Q: One tyrosine on the target, 5-formyltetrahydrofolate cyclo-ligase from Atopobiaceae, meets two helices and a loop of a 75-residue minibinder. Here are the sequences.

Target: MTVLTYVSVSSEVSTRMFIECALRDGKTVAVPRCMPGRRLEFVAITFLDQLIAAPFGLLEPPKELPALTEEQMDASICIVPALLVDTKGYRLGYGAGFYDRFLSTYPGKKICLAYQQNLSRETLPHTAFDVAVDMVITELDVLTCA

Starting binder: DDDDEELLKELENISQEEFLKLFKEKMKEALKDPDKDPSKLAQIFAKAVIIRFEKNGPKSDDDKAIFKLLYKLIN

What surrounds that tyrosine?

A: It is Tyr115. Binder helix 4 runs past it onto a greasy patch around target Phe18 and Ile137, while helices 2 and 3 cover target Leu83, Leu84 and Pro125. Every structure and binding effect here is computed, not measured. Mutated residues are always the binder's, and the partners they touch are the target's.

Q: What does Leu69Lys + Ile74Val do? In helix 4, Leu69 touches Ile137, Asp141 and Val142, and Ile74 touches Phe18, Lys27 and Ile77.

A: Predicted binding is unchanged. Lys69 keeps those partners, probably through its hydrocarbon stem, and hydrogen-bonds to the Glu139 backbone. The shorter Val74 loses Lys27.

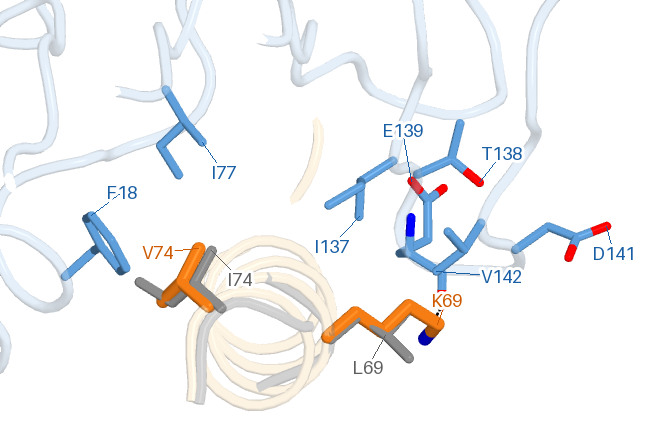
Leu69Lys + Ile74Val near Phe18, Ile77 and Ile137, with old side chains gray, new ones orange and target residues blue. Throughout, dashed lines are the polar contacts of just the one model drawn; some don't hold up in repeat predictions, and the text doesn't count them.

Q: And Gln43Glu + Leu69Lys? Gln43, in helix 3, only grazes Tyr94.

A: The pair is predicted to be tolerated. Glu43 stays peripheral, while Lys69 repeats its hydrogen bond and adds Leu140, with no evident benefit.

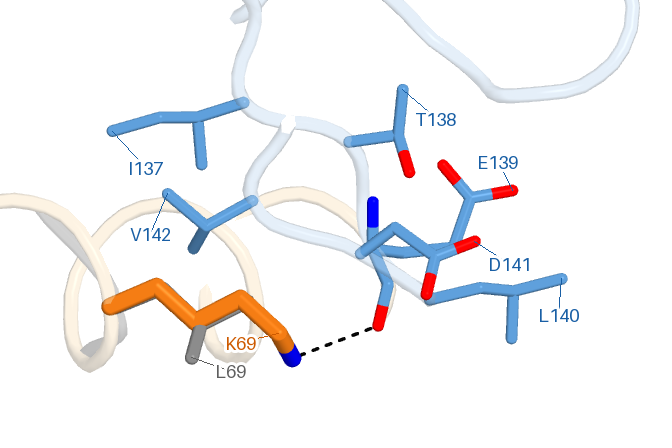
Leu69Lys beside Ile137, Glu139 and Leu140.

Q: Tyr71 lies against Phe18, Cys21, Ala22 and Asp25, hydrogen-bonding to Asp25 and the Cys21 backbone. Leu73 touches Met135. What about Tyr71Phe + Leu73Lys?

A: Predicted affinity holds steady. Phe71 loses both hydrogen bonds but keeps most of the packing, so the hydroxyl seems dispensable. Lys73 still reaches Met135, though near the like-charged Lys109.

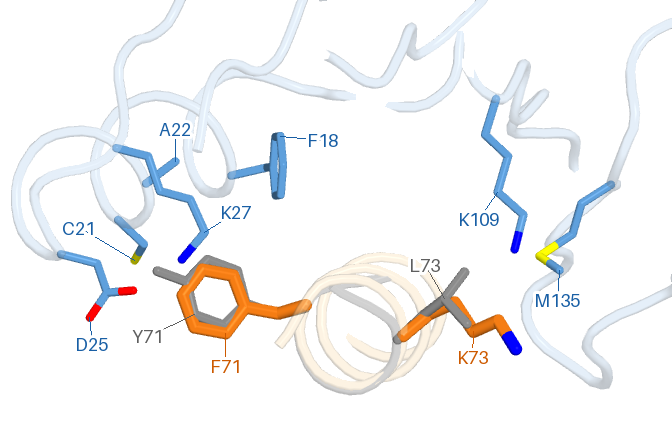
Tyr71Phe + Leu73Lys with Phe18, Asp25, Lys109 and Met135.

Q: How does Pro58Ala fare? This loop proline rests on Tyr115 and Gln117.

A: It is level with the start by the score. Ala58 makes no lasting contact, suggesting that the proline's packing contributes little.

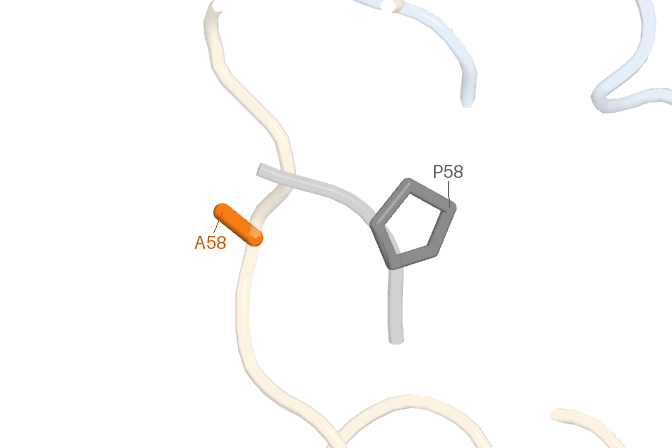
Pro58Ala, with the old binder laid onto the new pose.

Q: Ala42 in helix 3 brushes Leu92, and Ile66 in helix 4 sits among Val13, Leu113, Tyr115, Thr138 and Glu139. What of Ala42Val + Ile66Val?

A: Predicted binding stays much the same. Val42 settles against Leu92 and Val66 lets go of Tyr115. These may cancel, or both may be minor.

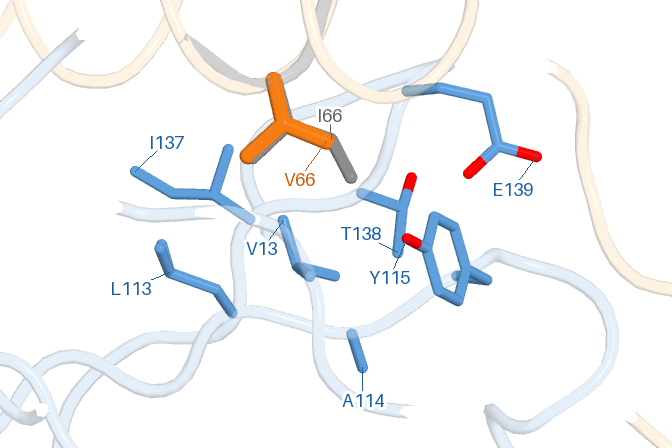
Ile66Val among Val13, Leu113 and Tyr115.

Q: And Ala42Gly + Leu70His? Leu70, in helix 4, nestles among Phe18, Ile79, Leu113 and Ile137.

A: Predicted affinity falls. His70 loses Ile79, and Gly42 still only skims Leu92. A polar ring probably suits this oily pocket poorly, although glycine may also weaken helix 3.

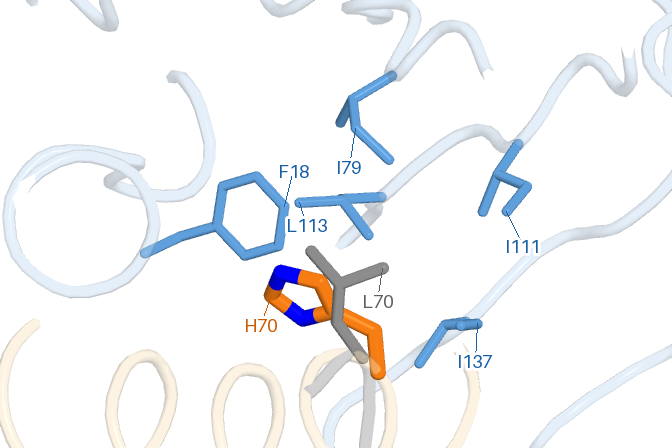
Leu70His among Phe18, Ile79, Leu113 and Ile137.

Q: Phe53 in helix 3 contacts Ser11 and Tyr115, and Ala65 in helix 4 contacts Glu139. What comes of Phe53Gln + Ala65Ser?

A: Predicted binding is improved, making this variant the current lead. Gln53 stays on Tyr115 and hydrogen-bonds to Asn118 and the Ser11 backbone, while Ser65 keeps Glu139. An amide plausibly suits these polar neighbours better than a phenyl ring, though neither mutation is tested alone.

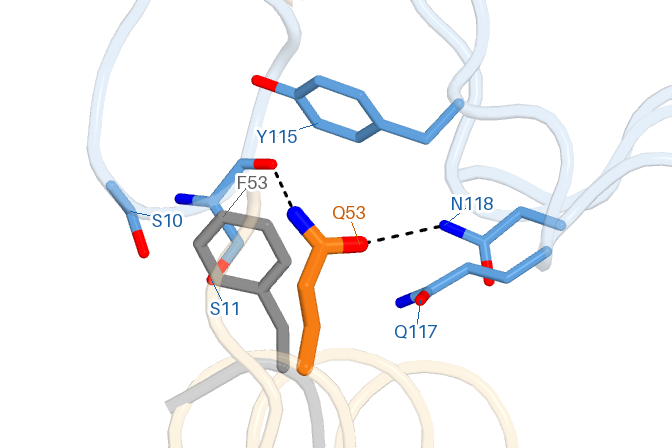
Phe53Gln beside Ser11, Tyr115 and Asn118.

Q: On that background, what about Leu70Arg + Leu73Ile, replacing the pocket leucine and the one on Met135?

A: Predicted affinity is far lower. Arg70 retains only Ile137, Ile73 shifts to Ile137 and Val142, and binder Asp62 and Asp63 lose contacts further along the helix. The likeliest cause is a long, charged side chain that the nonpolar pocket cannot house.

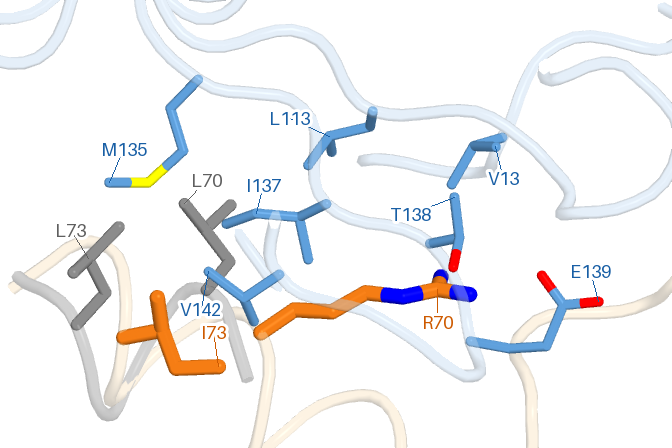
Leu70Arg + Leu73Ile near Leu113, Met135 and Ile137.

Q: And Leu73Lys alone, at the Met135 contact?

A: It is predicted to be tolerated. Lys73 keeps Met135 despite nearby Lys109, so this position seems able to accommodate a charge.

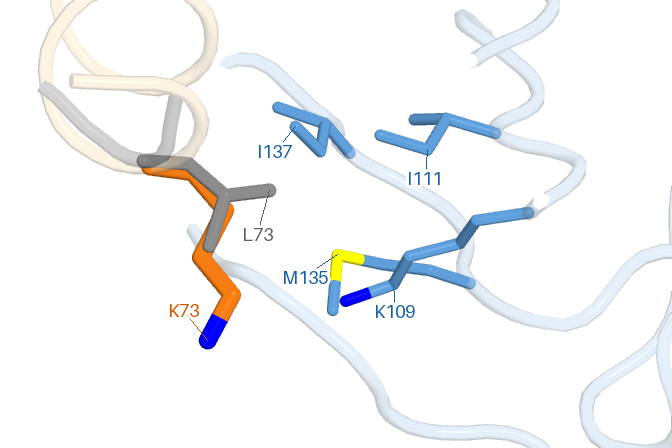
Leu73Lys beside Lys109 and Met135.

Q: In helix 2, Phe23 covers Leu92, Leu124 and Pro125, while Lys24 touches Pro125 and forms a salt bridge with Glu122. What does Phe23His + Lys24Phe do?

A: It is inferior to the current lead by the score. His23 holds only Leu124, and Phe24 only Pro125. Lost hydrophobic coverage is a plausible cause, but the salt bridge goes too, so their shares are unclear.

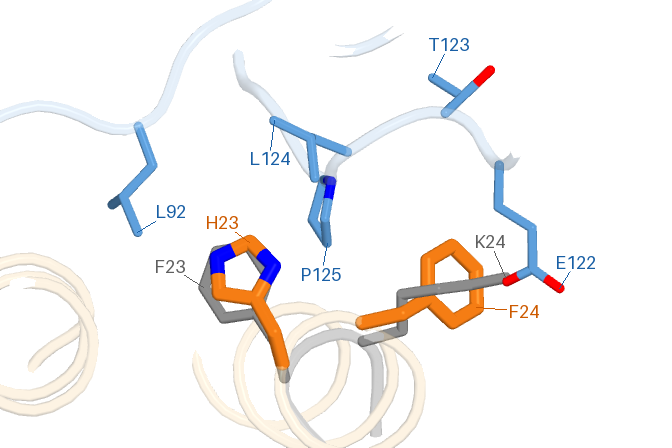
Phe23His + Lys24Phe near Leu92, Glu122, Leu124 and Pro125.

Q: What about Ile50Val + Glu54Lys in helix 3? Ile50 touches Leu83, and Glu54 has no regular partner.

A: Predicted binding is unchanged. Val50 keeps Leu83 and adds Ser11 and Tyr94. Lys54 also stays clear of the target, which probably mutes the charge reversal.

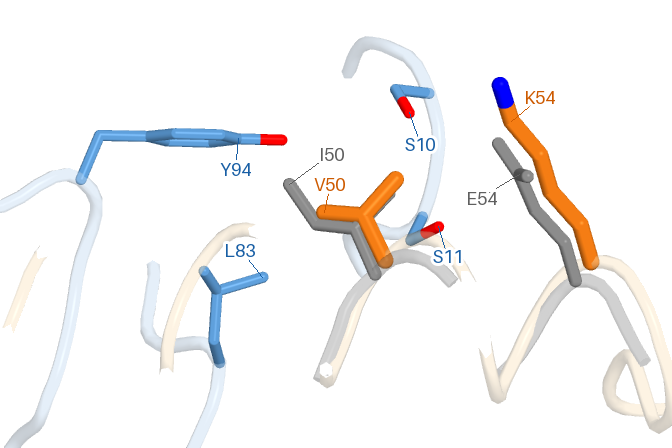
Ile50Val + Glu54Lys with Ser11, Leu83 and Tyr94.

Q: Ser65 sits against Glu139. How does Ser65Arg fare?

A: Predicted affinity neither rises nor falls. Arg65 touches Glu139 without forming a salt bridge. The position seems permissive, hinting that Gln53 supplies the earlier gain.

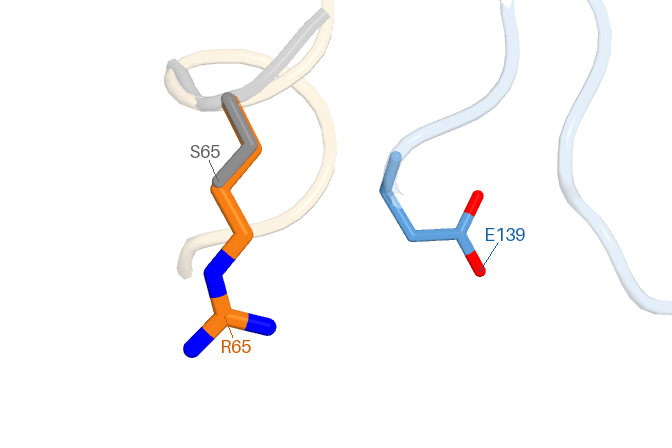
Ser65Arg beside Glu139.

Q: In helix 3, Ala46 meets Leu92, and Val49 meets Leu83 and Leu84. What of Ala46Leu + Val49Ala?

A: The pair is predicted to be damaging. Leu46 spreads onto Leu83, Gly93 and Tyr94, while Ala49 loses Leu84. Crowding at one position or a gap at the other could be responsible.

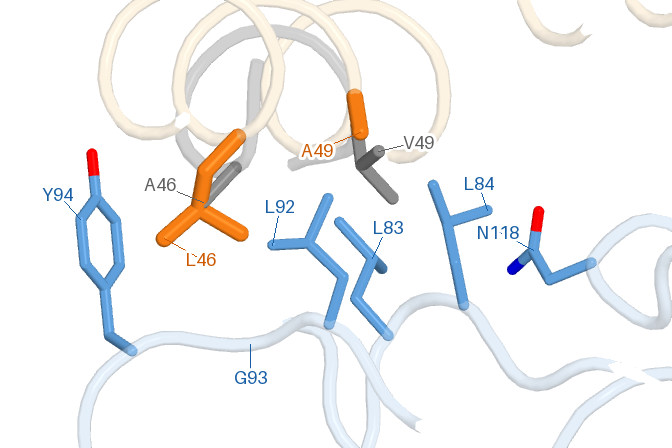
Ala46Leu + Val49Ala near Leu83, Leu84, Leu92 and Tyr94.

Q: And Asp62Glu + Lys64Met in helix 4? Asp62 touches Tyr115 and the like-charged Glu139, and Lys64 has no stable contact.

A: Predicted affinity rises, and this variant becomes the current lead. Glu62 keeps the same neighbours, while Met64 reaches Met17. That nonpolar pairing may help, but it is not isolated, and helix 2 also gains contacts, including a hydrogen bond from binder Gln16 to target Asn118.

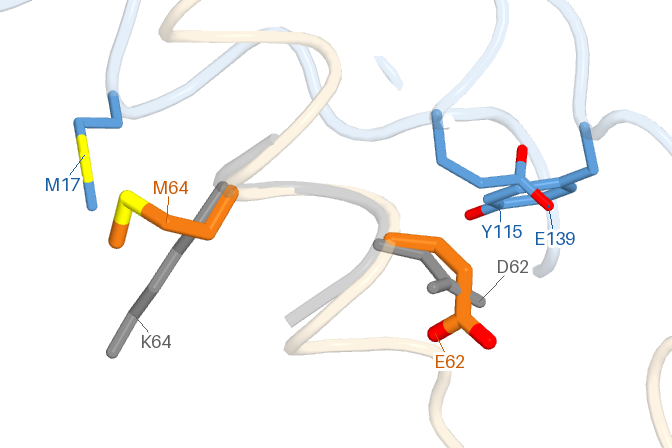
Asp62Glu + Lys64Met with Met17, Tyr115 and Glu139.

Q: Leu20 in helix 2 rests on Leu84. What does Leu20Phe do?

A: Predicted binding is about the same. The ring adds Asn118, Leu119, Ser120 and Leu124, so the contacts alone do not explain the flat result.

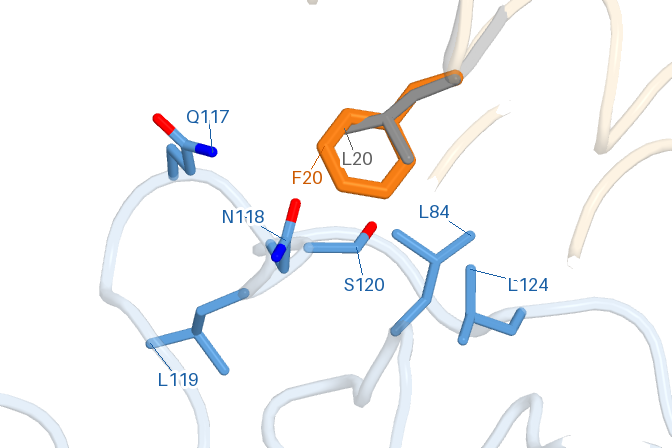
Leu20Phe near Leu84, Leu119 and Leu124.

Q: Asp63 in helix 4 hydrogen-bonds to Tyr115 and the Ser14 backbone. Tyr71 touches Phe18 and Cys21 and bonds to Asp25. What about Asp63Phe + Tyr71Leu?

A: Predicted binding is reduced. Phe63 lies against Ser14 and Met17 but cannot make those hydrogen bonds, and Leu71 keeps only Phe18. Losing either the polar anchor or the broad aromatic ring could explain it.

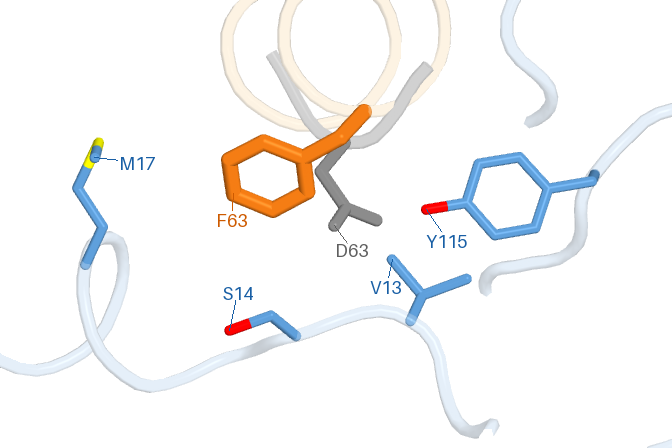
Asp63Phe beside Ser14, Met17 and Tyr115.

Q: And Ala42Arg + Leu69Phe? Ala42 is just within reach of Leu92, and Leu69 lies on Ile137, Asp141 and Val142.

A: The variant ties with the current lead by the score. Arg42 contacts Leu92 and forms a salt bridge with Asp130, and Phe69 adds Leu140. Both positions may be too exposed for such additions to count.

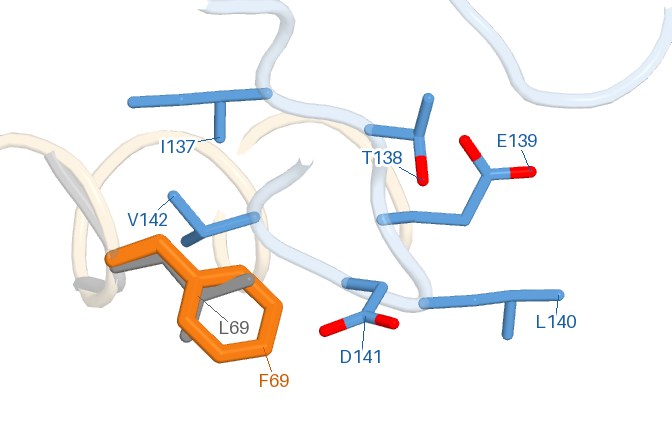
Leu69Phe beside Ile137, Leu140 and Val142.

Q: Lys28 in helix 2 touches Pro125. Gln53 rests on Ser11 and Tyr115, hydrogen-bonding to Gln117, Asn118 and the Ser11 backbone. What does Lys28Phe + Gln53Tyr do?

A: Predicted affinity falls sharply. Phe28 hardly reaches Pro125, and Tyr53 keeps the packing but none of the hydrogen bonds. This fits a preference for glutamine over aromatics here, though Phe28 may share the cost.

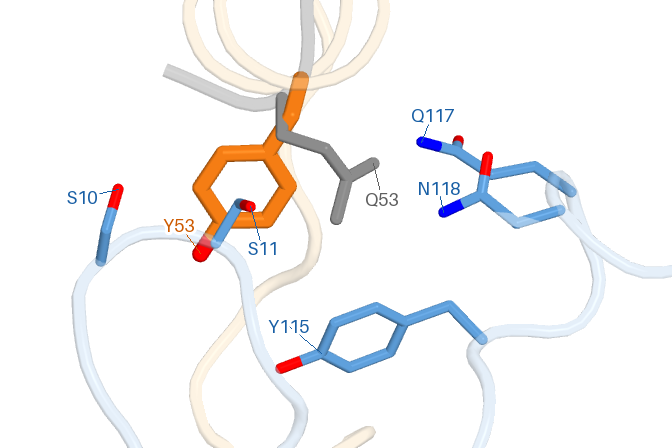
Gln53Tyr among Ser11, Tyr115, Gln117 and Asn118.

Q: Lys24 lies against Glu122 and Pro125, with its salt bridge to Glu122. How does Lys24Ile fare?

A: It is predicted to be advantageous and becomes the current lead. Ile24 gives up the salt bridge, keeps both neighbours and adds Leu124. Compact hydrophobic packing probably outweighs an exposed ion pair. The earlier Phe24 does not reach Leu124 and comes paired with His23.

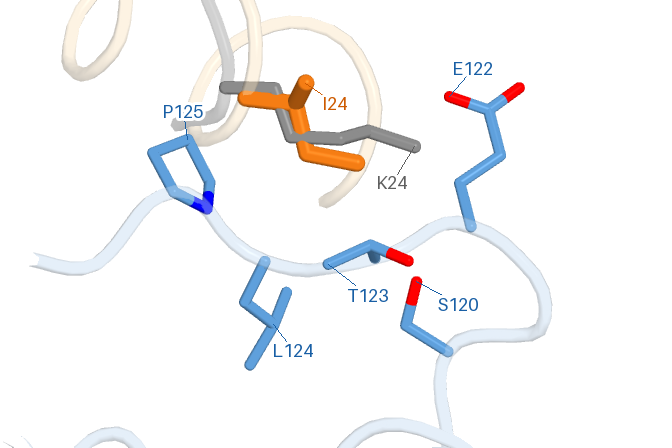
Lys24Ile against Glu122, Leu124 and Pro125.

Q: Which design is best overall?

A: The one carrying Lys24Ile + Phe53Gln + Asp62Glu + Lys64Met + Ala65Ser. It is far superior to the start by the score, with a confidently modelled interface.

Its sequence: DDDDEELLKELENISQEEFLKLFIEKMKEALKDPDKDPSKLAQIFAKAVIIRQEKNGPKSDEDMSIFKLLYKLIN

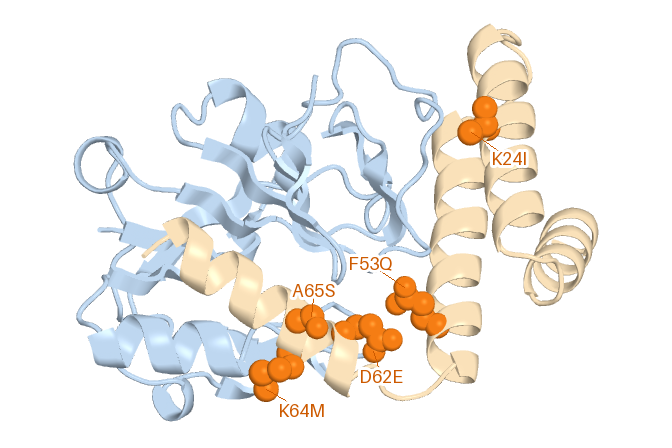
The whole final complex, with the target pale blue, the binder pale orange and changed side chains as orange spheres.

Q: What does this target want from a binder?

A: The predictions favor nonpolar side chains on its greasy patches: binder Leu70 in the Phe18 and Ile137 pocket, Phe23 and Ile24 around Leu124, Val49 on Leu83 and Leu84, and perhaps Met64 on Met17. Around target Tyr115 they favor hydrogen bonding from binder Gln53 and Asp63. A small residue at binder position 46 and an aromatic at 71 look safest, while 42, 58, 65, 69 and 73 accept substitutions.

They argue against polar or charged residues at 70, histidine at 23 and aromatics at 53 or 63, although each warning rests on paired mutations. Extra contacts or salt bridges alone do not reliably raise predicted affinity.